Reading the interface of a minibinder against a polyketide cyclase / dehydrase and lipid transport protein

The surface this binder covers is a stretch of loops and short helices, edged by strands, where exposed leucines sit among arginines. It belongs to the target, a polyketide cyclase / dehydrase and lipid transport protein from Actinomycetota. The binder has 72 residues, forming two helices joined by a loop. All structures and binding effects here are computed, not measured.

Target: MTGLPLAWGTVGDEHTRPYPADDLVPGPVVAMTRAVAVSAPAALTWRWVCQTRLAPHSYDLVDNLGRRSPQELTPGAEVLRVGDRMAIVYELTDLEDGHSWSGVSTPSASRLLGRFATTYAVEPDGPDGRSCRLVCRLVVTRRGRAAWLTTRLLAWGDLVMMRRQLLNLKGLAERDARR

Starting binder: GRLRRRLRRLRRRLRRIRDFLRDFADAKADNDEILRKHYPDYADDTRKDKISIFIIFLFLLVYDLIVVWIND

Modelled complex:
């Protein structure tokens, strides 16, 4: 499936190309891909991706206990190591520093929701180093025989939250690039 | 019987939600402490934390019951 709600904002083969998350969940899976164009250098956009380890930058009432996600970069947030807790629900397993991180659901999240994995990737786009693609892949265990309905609910919920997050990160990175 | 199995299954699912929310809250508190190094008043108003966590609990419970009901 290549359209809504599984793919949003993707261009070219972004939904079908492999990302490390694709290999982190055994068995039948559902993959979701969200992407935005960012008018900012990949390195700056990467810094904002790393910031999500500390705060979600999505709908703060829903997933940040009402706190406002910080509007400036936090020093040190970009220093990632395998094993780090990422975005509360992931343990970092794969890192290409400056380009992508991938992780698997924590034990508590896995017991509740089934195993899931993510990749966030920032890829330079265009010839001048002033733009990039921000791509997020989510891979989840396909749960049960009635997976059609549960997949639709999960995929639409993921789209709502991840679209907001990627647009917020885009806005902050582009703001900082113009400063 | 059947009722007892359903009650044990429900209790197990509720424990998983509680464990996840405790882990979520603990991880969020750790992140808040890091952020307070740069924003001293970050997360200094926690009056609504219980309400926010309860809303998350309800969302997870409803989603989990739908998934269980549909698949069983």

Edits always refer to the binder, and each trial is built on and compared with the best design so far.

1. For Y39H+V67K+N71D, predicted binding holds steady. In the binder's loop, H39 still rests on target P70, trading the tyrosine's hydrogen bond to the target E72 backbone for one to T74. Binder K67 only grazes target L113, and binder D71 makes a backbone hydrogen bond to target R145. The starting design stays.

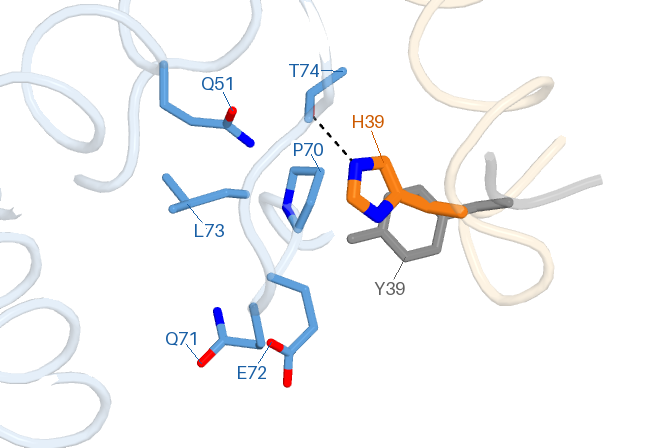
Y39H near target P70, E72 and T74, with the old side chain gray, the new one orange and target residues blue. These views use one predicted model apiece and draw its polar contacts as dashes; the text counts only contacts that most of the models share.

2. K28N+Y42W+D49L leaves modelled binding about where it was. Binder W42 lies against target R67, R68 and P70 but lacks the tyrosine's hydrogen bonds, and L49 cannot keep the salt bridge to target R67. Binder N28 hydrogen-bonds to that arginine instead, which may compensate. Nothing is kept.

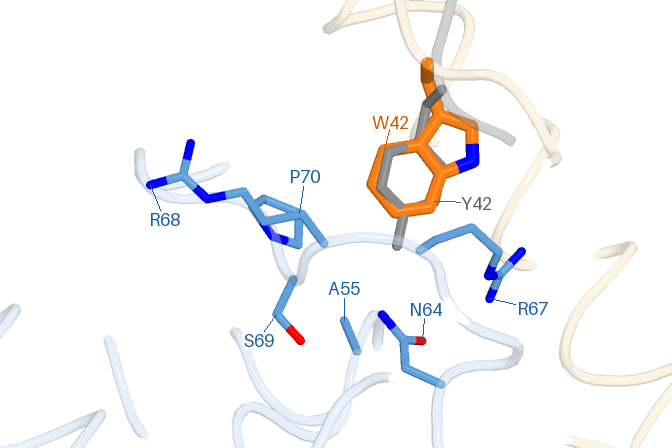
Y42W near target N64, R67, R68 and P70.

3. The D32L+L35A+I53K variant is predicted to bind far less tightly. Binder L35, in the first helix, packs against target L54, P70 and T74, and alanine is too short to reach them. Positions 32 and 53 have no lasting contact before or after, so the lost leucine is the likeliest cause.

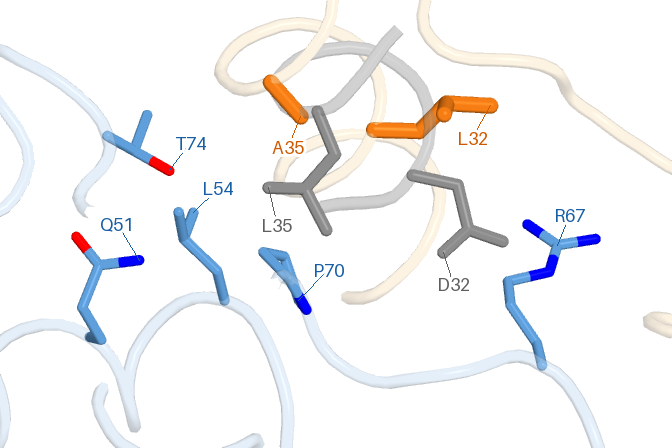
L35A and D32L near target L54, R67, P70 and T74.

4. F20I+K28R+N31D sharply loosens predicted binding. The variant has no reliable placement on the target, so its contacts cannot be read. The edits remove binder F20's ring from among target V89, S108, A109 and L112, and the N31 amide that bonds to the target R53 backbone. Either loss could matter, as could K28R.

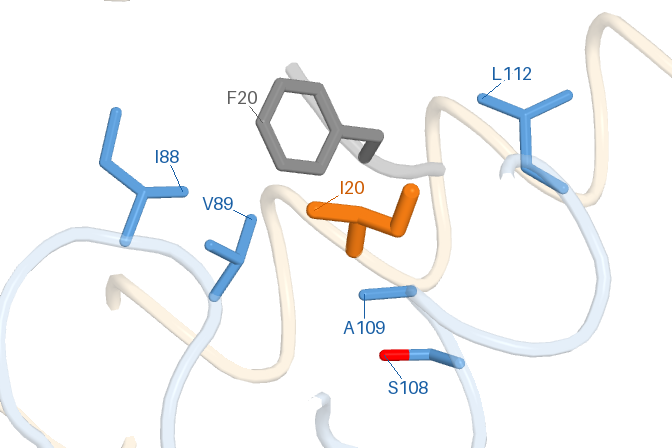
F20I near target V89, S108, A109 and L112.

5. After F24V+L35E+Y42D, the modelled interface is less stable. The binder shifts, although its V24 still touches target I88. Binder E35 keeps only target P70 from the leucine's patch, and D42 loses the tyrosine's hold on target N64, R68 and P70. Carboxylates probably make poor substitutes for these packing side chains.

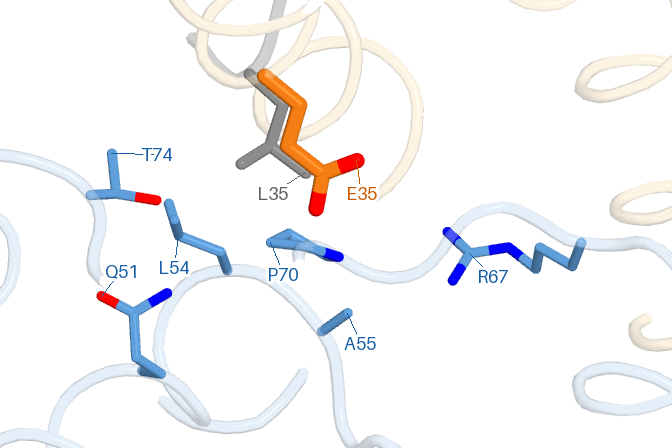
L35E near target L54, P70 and T74.

6. With D23P+N31D+L60T, predicted binding drops steeply. Binder P23 gives up a salt bridge to target R85 and a hydrogen bond to S108, and proline may also distort the first helix. Binder D31 picks up target R85 but loses the bond to the R53 backbone, whose carbonyl would need a donor. Binder T60 still touches target L112.

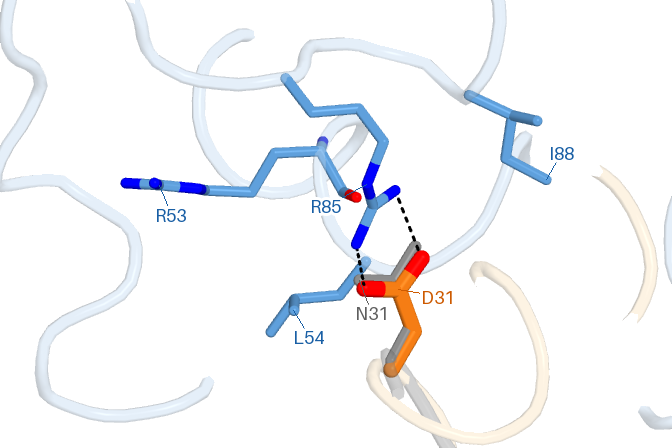
N31D near target R53, L54 and R85.

7. K28I+Y42Q+D49N leaves computed binding essentially unchanged. Binder I28 loses the hydrogen bond to target N64 but packs against N64, L65, R67 and I88, and removes a positive charge near R67. Binder Q42 keeps the bond to the target R68 backbone, while N49 trades the R67 salt bridge for contact with target L65. These changes may cancel, and the starting design stays.

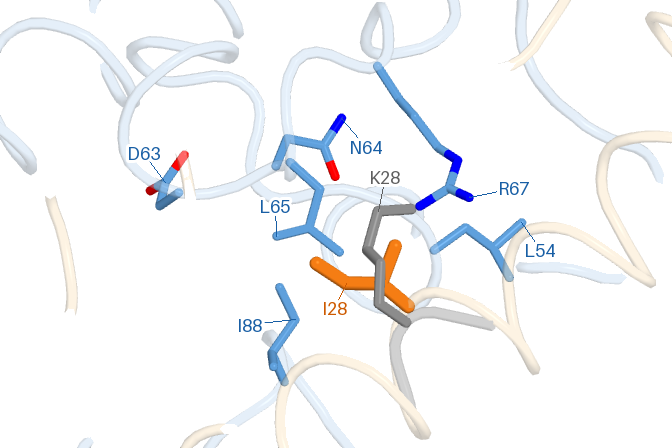
K28I near target N64, L65, R67 and I88.

8. The R13E+F20K+A43D variant is expected to bind much less tightly, and no dependable complex emerges. Binder E13 and D43 look electrostatically reasonable, since the residues they replace lie near target R143 and R67. Binder K20, however, puts a charge where a phenyl ring meets a largely nonpolar patch, making it my main suspect.

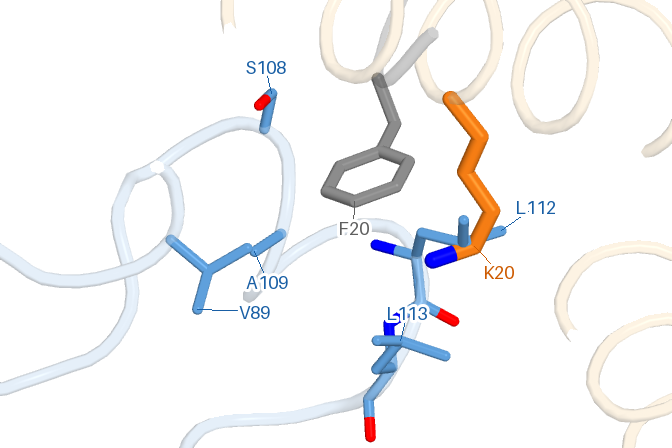
F20K, with the variant laid onto the earlier design's pose, near target V89, A109 and L112.

9. R13Y+R16F+N31Q tightens predicted binding. Binder Y13 replaces a like-charge approach to target R143 with a hydrogen bond. Binder F16 packs on target R111 and L112 as the arginine did, without the charge. The longer Q31 keeps the target R53 backbone bond and L54 contact while also reaching I88. Less repulsion plausibly helps, though no edit is isolated. All three carry forward in the new best design so far.

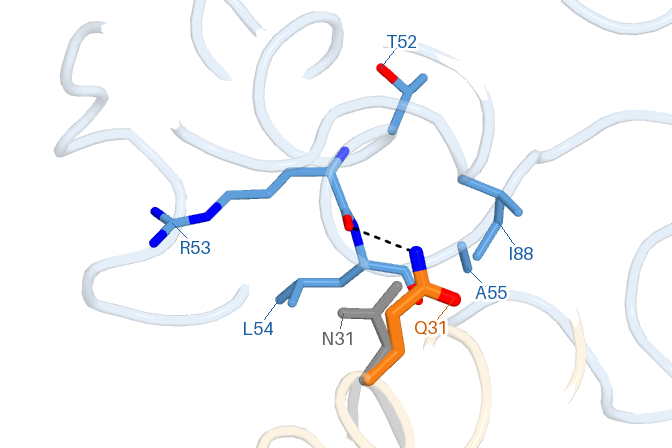
N31Q near target R53, L54 and I88.

10. After F20Y+Q31R+N71S, the predicted interface is less stable. Binder Y20 keeps the phenylalanine's neighbors, but its hydroxyl may fit poorly among them. Binder R31 bonds to the backbone of target L54 instead of R53, bringing positive charge beside that arginine. Binder S71 loses the asparagine's hydrogen bonds to target R145 and A146. Any of these could contribute.

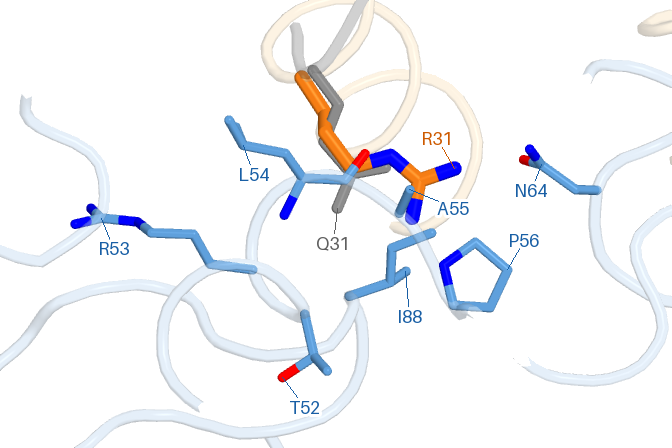
Q31R near target R53, L54 and I88.

11. For F16M+K28W+N71A, modelled binding weakens. Binder M16 keeps target R111 but loses L112, and A71 has no persistent contact. Binder W28 packs against target L65, R67 and I88, giving up the lysine's hydrogen bonds to L54 and N64. The salt bridge from binder D49 to target R67 also disappears, perhaps because the large ring crowds the arginine.

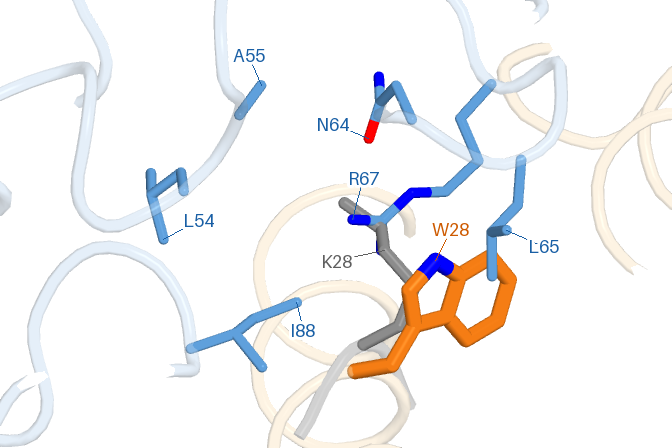
K28W near target N64, L65, R67 and I88.

12. F20L+F24L+A27I shifts predicted binding strongly for the worse. The binder lands in a different pose, with its L20 on target Y59 and its I27 against target L4, L159, V160 and R163. Binder L24 leaves target L65 and I88 and just brushes V160. The two phenyl rings may be what seats the first helix, although I27 could also disturb it.

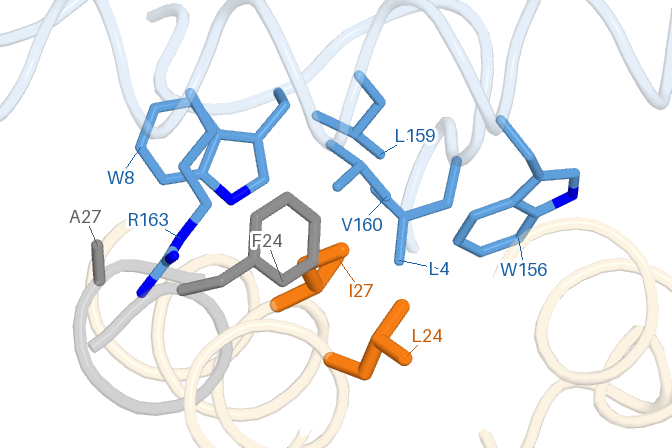
A27I and F24L, with the old binder laid onto the new pose, near target L4, L159, V160 and R163.

13. The K28L+D49Q+N71D variant is predicted to bind less tightly. Binder L28 exchanges the lysine's hydrogen bonds for packing around target L65, R67 and I88. Binder Q49 loses the R67 salt bridge, while D71 still bonds to the target R145 backbone. Similar edits cost nothing overall in trials 1 and 7, on the starting design, so the contacts don't fully explain this drop.

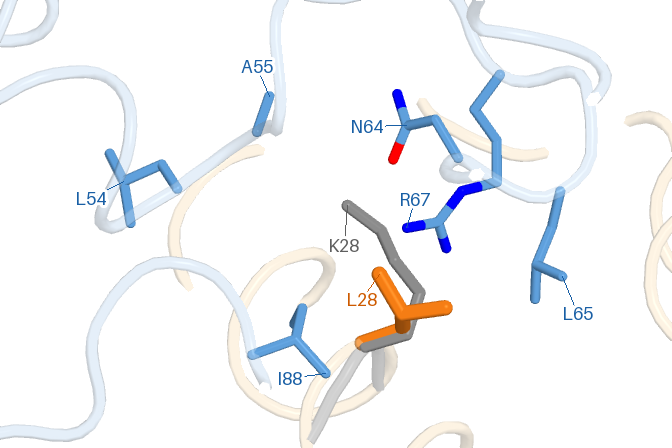
K28L near target N64, L65, R67 and I88.

14. L35N+F59Y+L60V greatly loosens computed binding, leaving no trustworthy pose. Beforehand, binder L35 covers target L54 and P70, binder L60 meets target L112, and F59 hardly reaches target V62. A polar residue at 35 and a shorter one at 60 plausibly strip nonpolar packing from both helices.

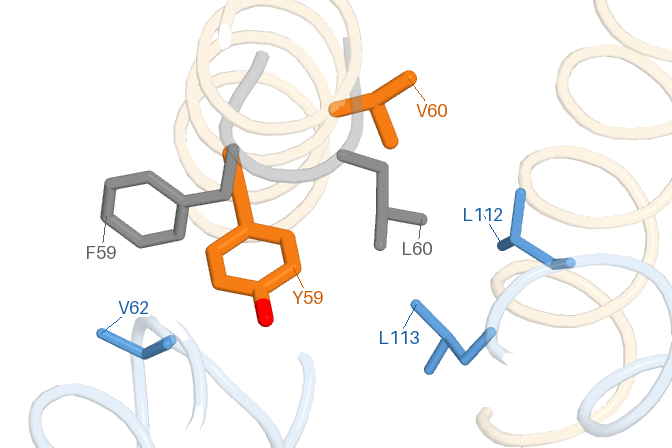
F59Y and L60V, with the variant laid onto the earlier design's pose, near target V62, L112 and L113.

15. After A27Y+I53V+V67K, the modelled interface is more stable. Where alanine only touches target I88, binder Y27 packs on R85 and I88 and hydrogen-bonds to the backbones of target R53 and A87. Binder V53 eases off target L65. Binder K67 bonds to the target L112 backbone and packs on T150, despite the nearby charge of R143. The tyrosine looks like the main contributor, but it is never tested alone. All three edits join the best design so far.

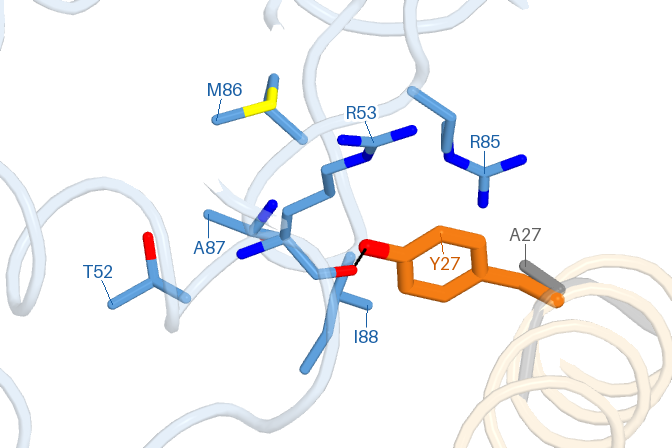
A27Y near target R53, R85, A87 and I88.

16. With F24L+K28G+Y39H, predicted binding falls sharply. Binder L24 keeps target L65 and I88 but loses D63. Binder G28 has no side chain for target N64 and L65, and may destabilize the helix. Binder Q31 also loses its bonds to the target backbone. Since H39 gains contact with target E72 and T74 and appears in the neutral trial 1, I suspect the other two edits.

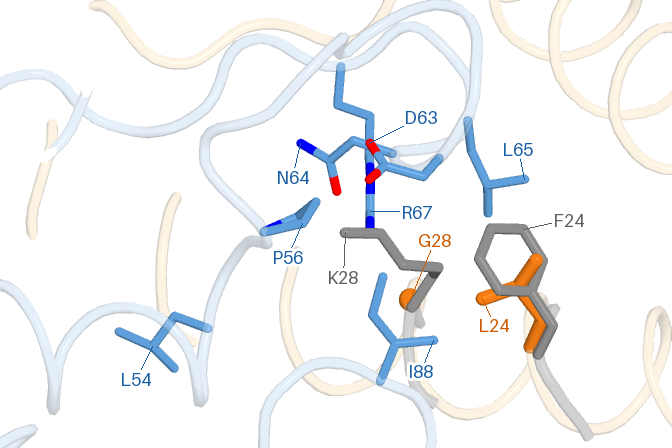
K28G and F24L near target D63, N64, L65 and I88.

The best design overall is the one from trial 15, carrying R13Y+R16F+A27Y+N31Q+I53V+V67K. It is predicted to bind better than the start, and its interface is modelled with confidence.

Final binder: GRLRRRLRRLRRYLRFIRDFLRDFADYKADQDEILRKHYPDYADDTRKDKISVFIIFLFLLVYDLIKVWIND

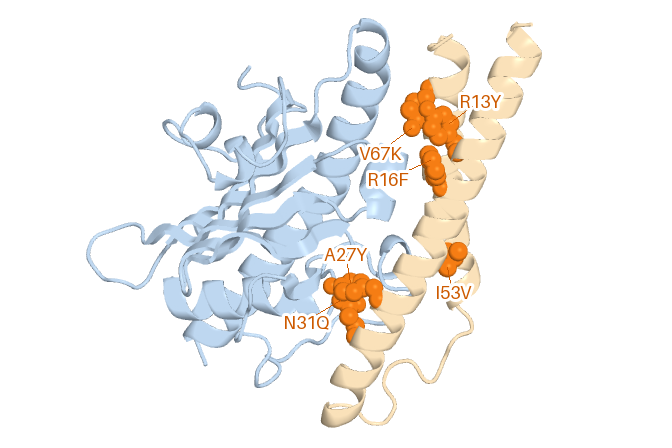
The whole final complex, with the target pale blue, the binder pale orange and side chains that differ from the start as orange spheres.

So what does this target want? Every trial combines edits, so these preferences are inferences. The predictions favor a first helix with phenylalanine at 20 against target V89, A109 and L112, phenylalanine at 24 against target L65 and I88, and leucine at 35 against target L54 and P70. Every variant replacing one of these fares worse.

They also favor groups that both pack and donate hydrogen bonds near the target R53 backbone, namely tyrosine at 27 and glutamine at 31, along with uncharged aromatics at 13 and 16. Keep binder D23 paired with target R85, and binder L60 against target L112. Binder positions 39, 42 and 49 tolerate some changes, while results at 28 are mixed.

The predictions argue against shrinking or adding polarity to the nonpolar anchors, placing either charge at 31, and putting proline or glycine in the first helix.